Designing a helical minibinder against BamE

The site on BamE, an outer membrane protein assembly factor from Betaproteobacteria, poses a mixed chemical problem. Its strands and loops place hydrophobic side chains among hydroxyl groups and charges of both signs, so a binder has to cover the greasy patches without leaving polar groups buried and unpaired. All structures and binding outcomes here are a model's predictions, and none is an experimental measurement.

Target sequence: MVNSIQSFVRGAFIVSFFSALLSLAGCDRVATGELQVGQSTVADMKLKMGEPSEVRRNADREIWVYPLGPEGVKTYFMTVGPTGTLEKIDQVLTEANFARVQNGMTHDEVVAILGRHGKEQRYAMSINEITRAWKYNANNADMFFEVTYDGNGRVKASASVDPSLYRGSSK

Starting binder sequence: SIIEILIIILEEFMADAQDKINKVQKKIKKTKKRIKKNNTKEDRKDLKMYQRYLKVNQTRYAELDAERQALLAQ

Modelled complex:
Amino acid sequence: MVNSIQSFVRGAFIVSFFSALLSLAGCDRVATGELQVGQSTVADMKLKMGEPSEVRRNADREIWVYPLGPEGVKTYFMTVGPTGTLEKIDQVLTEANFARVQNGMTHDEVVAILGRHGKEQRYAMSINEITRAWKYNANNADMFFEVTYDGNGRVKASASVDPSLYRGSSK
Amino acid sequence: SIIEILIIILEEFMADAQDKINKVQKKIKKTKKRIKKNNTKEDRKDLKMYQRYLKVNQTRYAELDAERQALLAQ
Repeated sequence: MVNSIQSFVRGAFIVSFFSALLSLAGCDRVATGELQVGQSTVADMKLKMGEPSEVRRNADREIWVYPLGPEGVKTYFMTVGPTGTLEKIDQVLTEANFARVQNGMTHDEVVAILGRHGKEQRYAMSINEITRAWKYNANNADMFFEVTYDGNGRVKASASVDPSLYRGSSK
Repeated sequence: SIIEILIIILEEFMADAQDKINKVQKKIKKTKKRIKKNNTKEDRKDLKMYQRYLKVNQTRYAELDAERQALLAQ
């Protein structure tokens, strides 16, 4: 029995309308390029991007959240207008948005900016400290933006770090 | 005892923080050498990033050690 991933990919190449399934493996880069702000509908978004993990409602607008795509390095906030038309696409895992994270913020306030984190670790049990991390890409290298929260759930510190420091996997 | 178990856990977290400190200090040293040879904006940014990470882990280490010392004084 061939593993289902390899069989699934080859099936998509044989049947042209199954290329959407192959696109899911790399969709955060290609699929967003196929969406047109001002023209694409929620149906187009579902076809190209799949179901969102979360829909945030604000009066007559929705924000469709696509966190941590297949490579785990991009999170999209897509604004949908009252007629179901795509109005804006924001890739939120950026240094500009990381700079908006300030000491004293709650995790909910950080998630409003960055979407959900990908990793969570407790580094200090006695001081009740929690570190949450967002993986992102910078200069063709994977990076982590770490946010450390104090015992009251408030941002205490933040720092970017490369993977060599994160898992002890490199020298 | 429970106190001995807590001390062991604190020392494990301190060892992890120390390992990160040692690794990032190597990165800082290498980055400073690159800046001395050819001063680029990317390397200056990396230096600031590593220095910030160093400060986070040094603070963490110091806080863990303070709690360890308090338990040892009991």

The 74-residue binder meets the site with two helices. Each step makes substitutions in the best design so far, called the parent sequence, and is compared with it. In the text, residues numbered up to 74 belong to the binder and higher numbers to BamE.

Step 1. Lys27Ile, in the first helix, is predicted to diminish binding greatly. Lysine hydrogen bonds to the target's Ser164, whereas isoleucine packs against Leu165. Hydrophobic contact seems a poor trade for a long, charged hydrogen bond donor here, and the parent sequence stays.

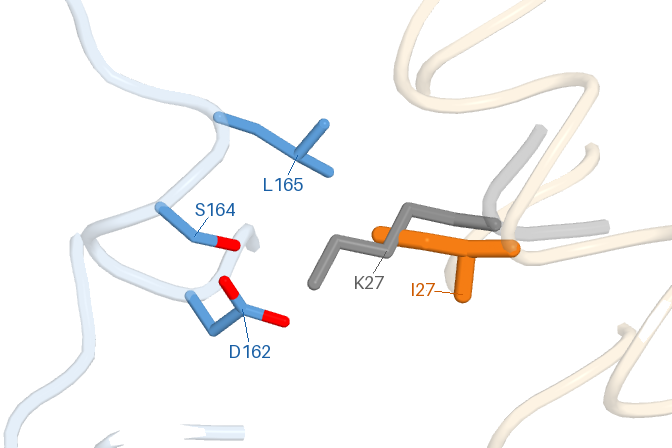
Lys27Ile beside Asp162, Ser164 and Leu165, with the old side chain gray, the new one orange and target residues blue. These views use one predicted model apiece and draw its polar contacts as dashes; the description keeps to bonds found in a majority of the models.

Step 2. With Arg52Asn and Tyr53Gln in the second helix, predicted binding is much weaker. Asn52 keeps the hydrogen bond to the Ser158 backbone but gives up packing on Ser158 and Ala159. Tyr53 lies across Ala159, Val161 and Leu165; glutamine retains only Val161 of these, while packing on Ser160 and bonding to its backbone. Arg60 also loses its salt bridge to Glu129. Reduced hydrophobic cover is a plausible cause, though neither substitution is tested alone.

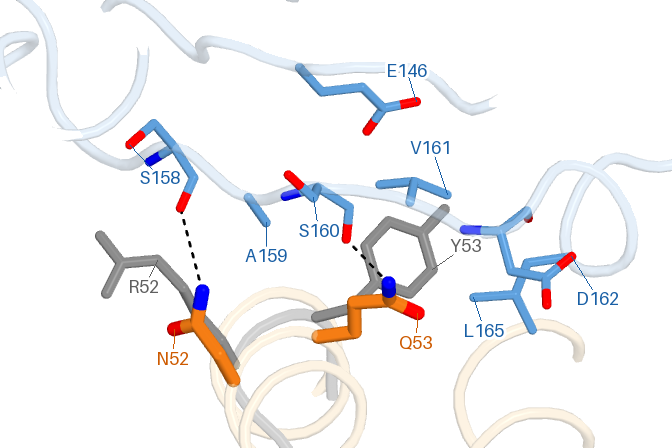
Arg52Asn and Tyr53Gln near Ser158, Ala159, Ser160, Val161 and Leu165.

Step 3. Leu10Ile with Arg52Tyr gives a far poorer predicted binder. In the parent sequence, Leu10 only grazes Ser126, while Arg52 bonds to the Ser158 backbone. The variant cannot be placed reliably on the target, so its contacts offer no explanation.

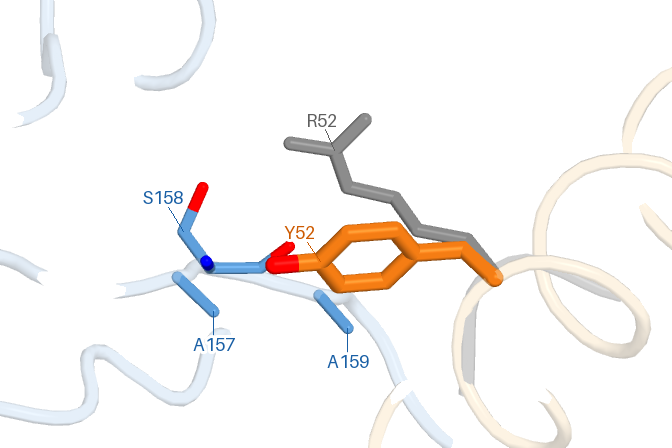
Arg52Tyr laid onto the parent pose, near Ala157, Ser158 and Ala159.

Step 4. Phe13Leu and Lys23Asp, both in the first helix, are predicted to destabilize the complex severely. Phe13 packs on Tyr123 and Met125, and leucine swaps Met125 for Ile127. Asp23 replaces lysine's contact with Leu165 by a salt bridge to Arg167. Meanwhile Arg60 loses its hydrogen bonds to Thr131 and Thr148, which may cost more than the new ion pair returns.

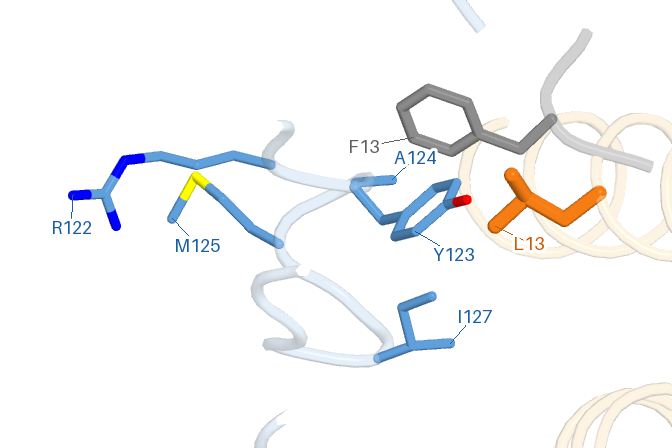
Phe13Leu among Tyr123, Met125 and Ile127.

Step 5. Combining Lys27Asn with Arg52Tyr makes predicted binding much weaker. Both original residues hydrogen bond to the target, at Ser164 and Ser158 respectively, and the variant's position is uncertain. Asparagine may be too short to stand in for lysine, but Tyr52, shared with step 3, could equally be responsible.

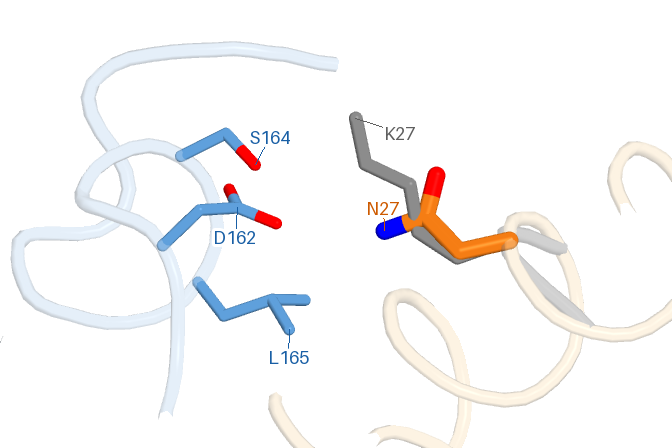
Lys27Asn laid onto the parent pose, near Asp162, Ser164 and Leu165.

Step 6. Phe13Met plus Lys23Thr is predicted to diminish binding sharply. Met13 holds Tyr123 but not Met125, and Thr23 packs on Leu165 as lysine does. As in step 4, Arg60 lets go of Thr131 and Thr148. Both variants remove the ring at position 13, hinting that it helps seat the binder, although both also alter position 23.

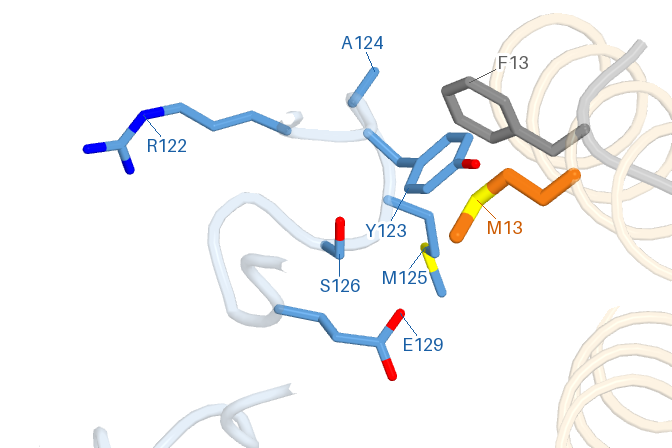
Phe13Met near Tyr123, Met125 and Ser126.

Step 7. Arg60Asn and Glu67Pro together make a much poorer predicted binder. Arg60 packs on Tyr123, pairs with Glu129 and hydrogen bonds to Thr131 and Thr148, while Glu67 rests on Ser126. No dependable binding mode emerges for the variant. Asparagine lacks arginine's reach and charge, and proline tends to break helices, so either could account for the loss.

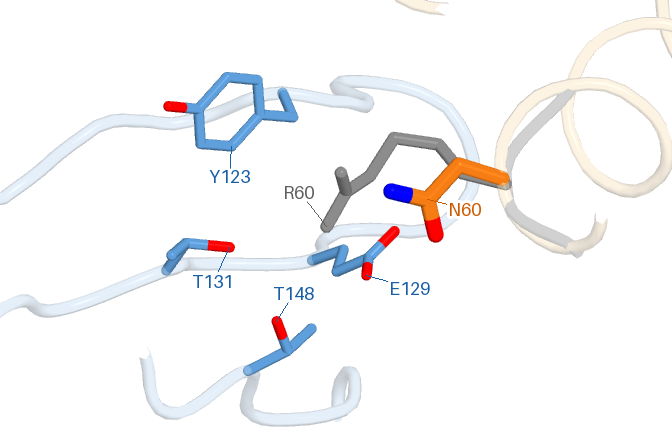
Arg60Asn laid onto the parent pose, facing Tyr123, Glu129, Thr131 and Thr148.

Step 8. Met49Glu with Glu67Leu is predicted to destabilize the complex greatly. Met49 normally packs on Met143 and Ser160, and Glu67 on Ser126; the variant's contacts cannot be read with confidence. A carboxylate against Met143 would probably be costly to desolvate, but its effect cannot be separated from that of Leu67.

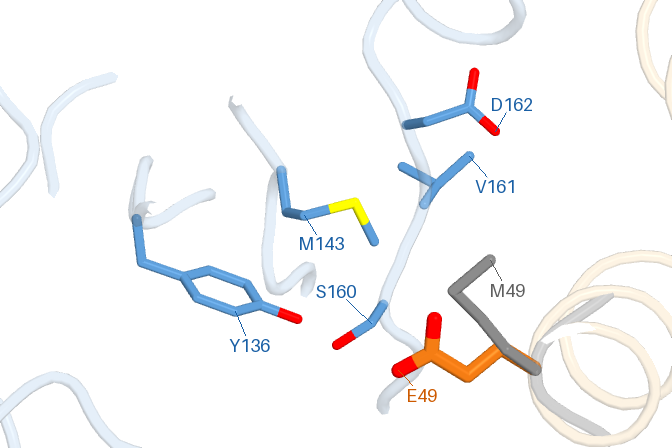
Met49Glu laid onto the parent pose, near Met143, Ser160 and Asp162.

Step 9. For Lys27Asp alone, predicted binding is far weaker. The lysine that bonds to Ser164 gives way to a short acid, and the model finds no convincing placement for the binder. Repulsion from nearby Asp162 may add to the cost of losing that bond.

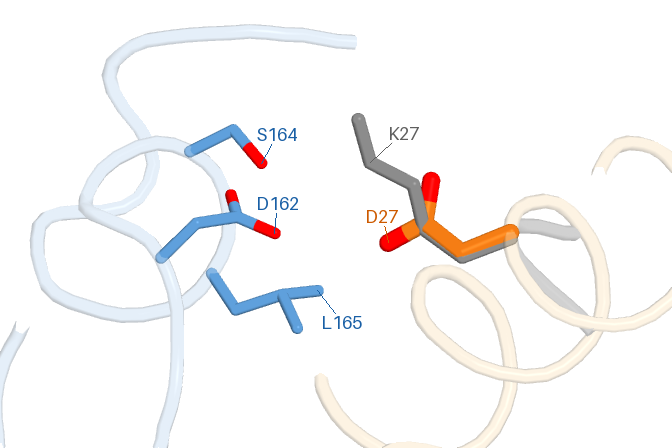
Lys27Asp laid onto the parent pose, near Asp162, Ser164 and Leu165.

Step 10. Lys27Met is predicted to diminish binding, though less than the other replacements at this position. Like isoleucine, methionine packs on Leu165 and lacks the bond to Ser164. Its long, unbranched chain perhaps mimics the stem of lysine, but without the amino group.

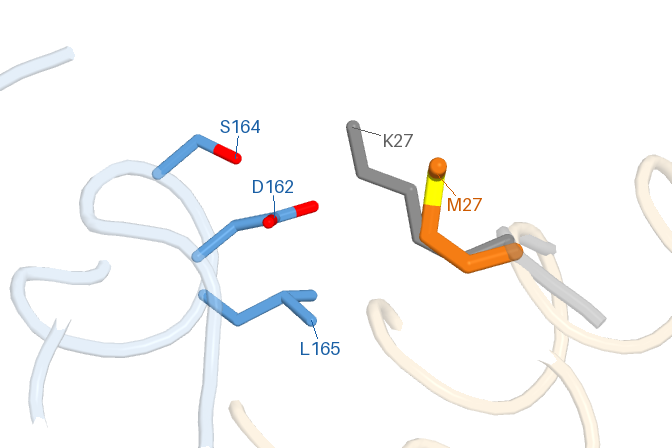
Lys27Met beside Asp162, Ser164 and Leu165.

Step 11. Glu63Tyr, in the second helix, yields a far poorer predicted binder. Glu63 forms a salt bridge with Lys156 but also sits close to the like-charged Glu129. Tyrosine removes that apparent repulsion and merely packs on Lys156, suggesting that the salt bridge is worth more than the repulsion costs. The starting design is still the parent sequence.

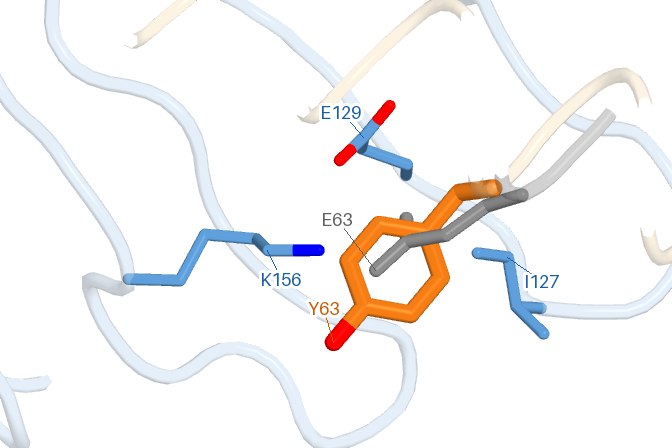
Glu63Tyr near Ile127, Glu129 and Lys156.

Step 12. Glu67Gln is predicted to boost binding. Glutamate only packs on Ser126, whereas glutamine also hydrogen bonds to its backbone and touches Ile127. A neutral amide of the same size can donate a hydrogen bond and is easier to bury, which probably suits this loop. Leu10 and Phe13 also settle against Ser126, and Lys27 gains a salt bridge to Asp162. Gln67 is carried forward.

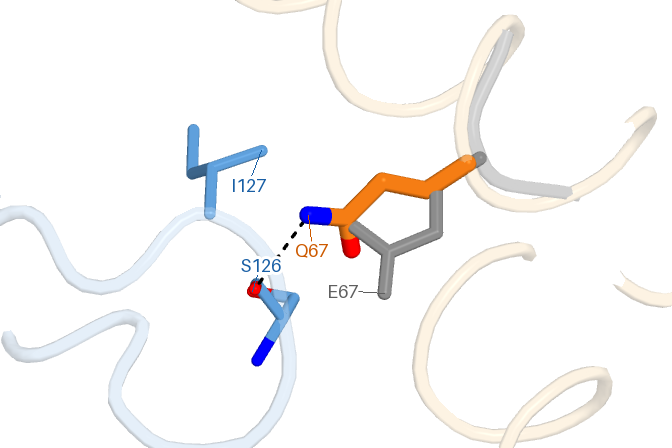
Glu67Gln beside Ser126 and Ile127.

Step 13. Arg52Gln and Arg68Tyr together are predicted to stabilize the complex. Gln52 keeps the bond to the Ser158 backbone and the packing on Ala159, but drops arginine's other contacts with Ser158, and Leu10 leaves Ser126. Neither residue at position 68 touches the target consistently. The contacts do not explain the gain, and both substitutions enter the parent sequence without separate credit.

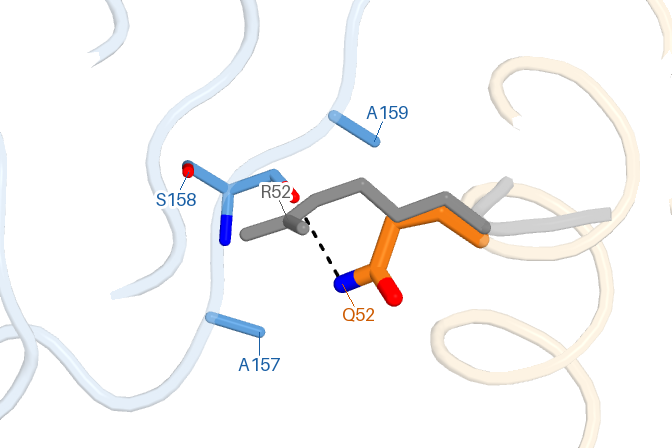
Arg52Gln near Ala157, Ser158 and Ala159.

Step 14. Leu6Met leaves predicted binding about the same. Leucine, near the start of the first helix, packs on Met125, while methionine only brushes it. This contact appears to contribute little, and Leu6 stays.

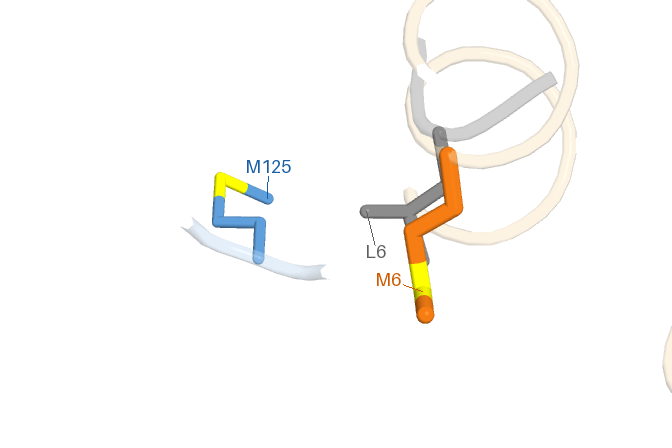
Leu6Met beside Met125.

Step 15. With Leu10Phe, predicted binding is essentially unchanged. The larger ring packs on Ser126, which leucine hardly reaches, but Gln67 loses its hydrogen bond and packing at Ser126 and Ile127. The two residues may compete for the same loop, so that gain and loss cancel. Leu10 is retained.

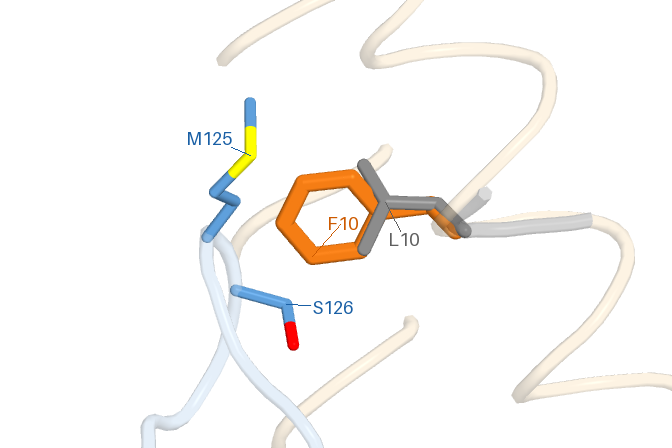
Leu10Phe near Met125 and Ser126.

Step 16. Phe13His gives a better predicted binder. In this parent sequence, phenylalanine packs on Tyr123 and Ser126. Histidine keeps a flat ring against Tyr123 and hydrogen bonds to Ser126, plausibly a better match for that hydroxyl group. Asp16 and Lys20 gain hydrogen bonds to Tyr123 and Leu10 returns to Ser126, although Lys23 leaves Leu165. His13 joins the parent sequence.

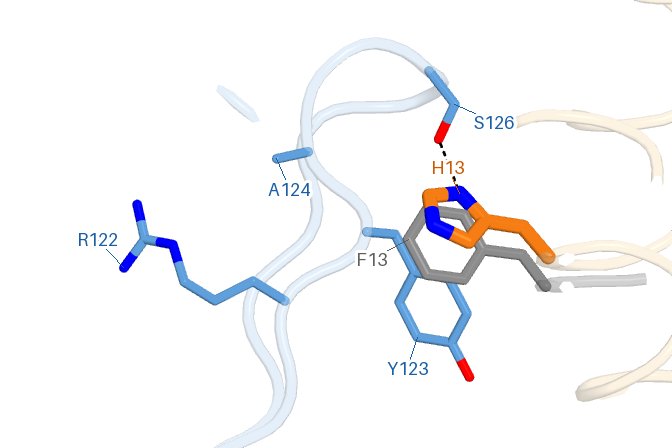
Phe13His near Tyr123, Ala124 and Ser126.

Step 17. His13Glu is predicted to destabilize the complex substantially. Glutamate packs on Tyr123 and Met125 and bonds to the backbone of Ala124 and Met125. However, the bond from position 13 to Ser126 disappears, as do those from Asp16 to Gln121 and Tyr123. Polarity alone seems insufficient, since every variant lacking an aromatic ring here fares poorly. His13 is kept.

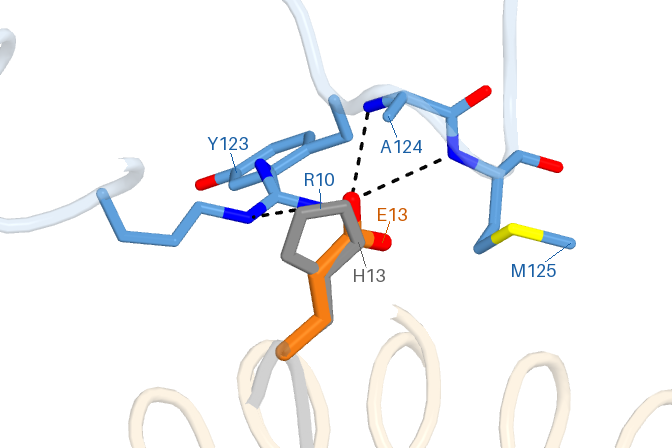
His13Glu, with the old binder laid onto the new pose, near Tyr123, Ala124 and Met125.

The best design overall is that of step 16, carrying Phe13His, Arg52Gln, Glu67Gln and Arg68Tyr. Its predicted binding is far stronger than that of the starting design, and its interface is modelled with confidence.

Final binder sequence: SIIEILIIILEEHMADAQDKINKVQKKIKKTKKRIKKNNTKEDRKDLKMYQQYLKVNQTRYAELDAQYQALLAQ

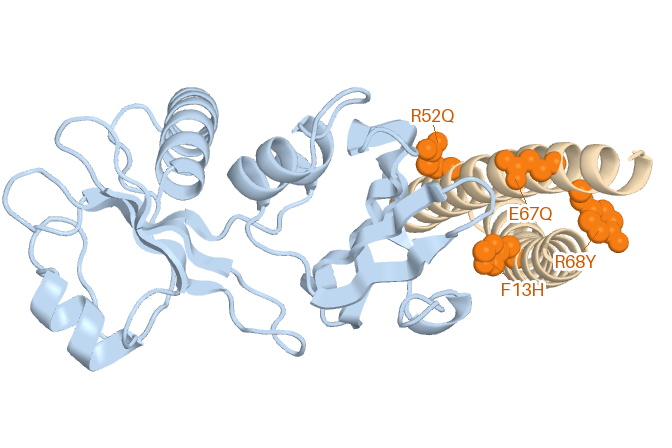
The final complex, with BamE pale blue, the binder pale orange and side chains that differ from the start as orange spheres.

The predictions favor a binder that meets BamE's polar groups with well-matched partners. Single substitutions support a lysine at 27 for Ser164, an acid at 63 for Lys156, a neutral amide at 67 for the Ser126 backbone, and a hydrogen-bonding aromatic ring at 13 for Tyr123 and Ser126. Paired substitutions suggest, less firmly, keeping arginine at 60 for Glu129, Thr131 and Thr148, methionine at 49 against Met143, and tyrosine at 53 over Ala159, Val161 and Leu165. Glutamine suits position 52 at least alongside Tyr68, and positions 6 and 10 tolerate the hydrophobic swaps tried. The predictions argue against acids at 13 or 27, against proline within the second helix, and against trading the polar contacts at 27 or 63 for packing alone.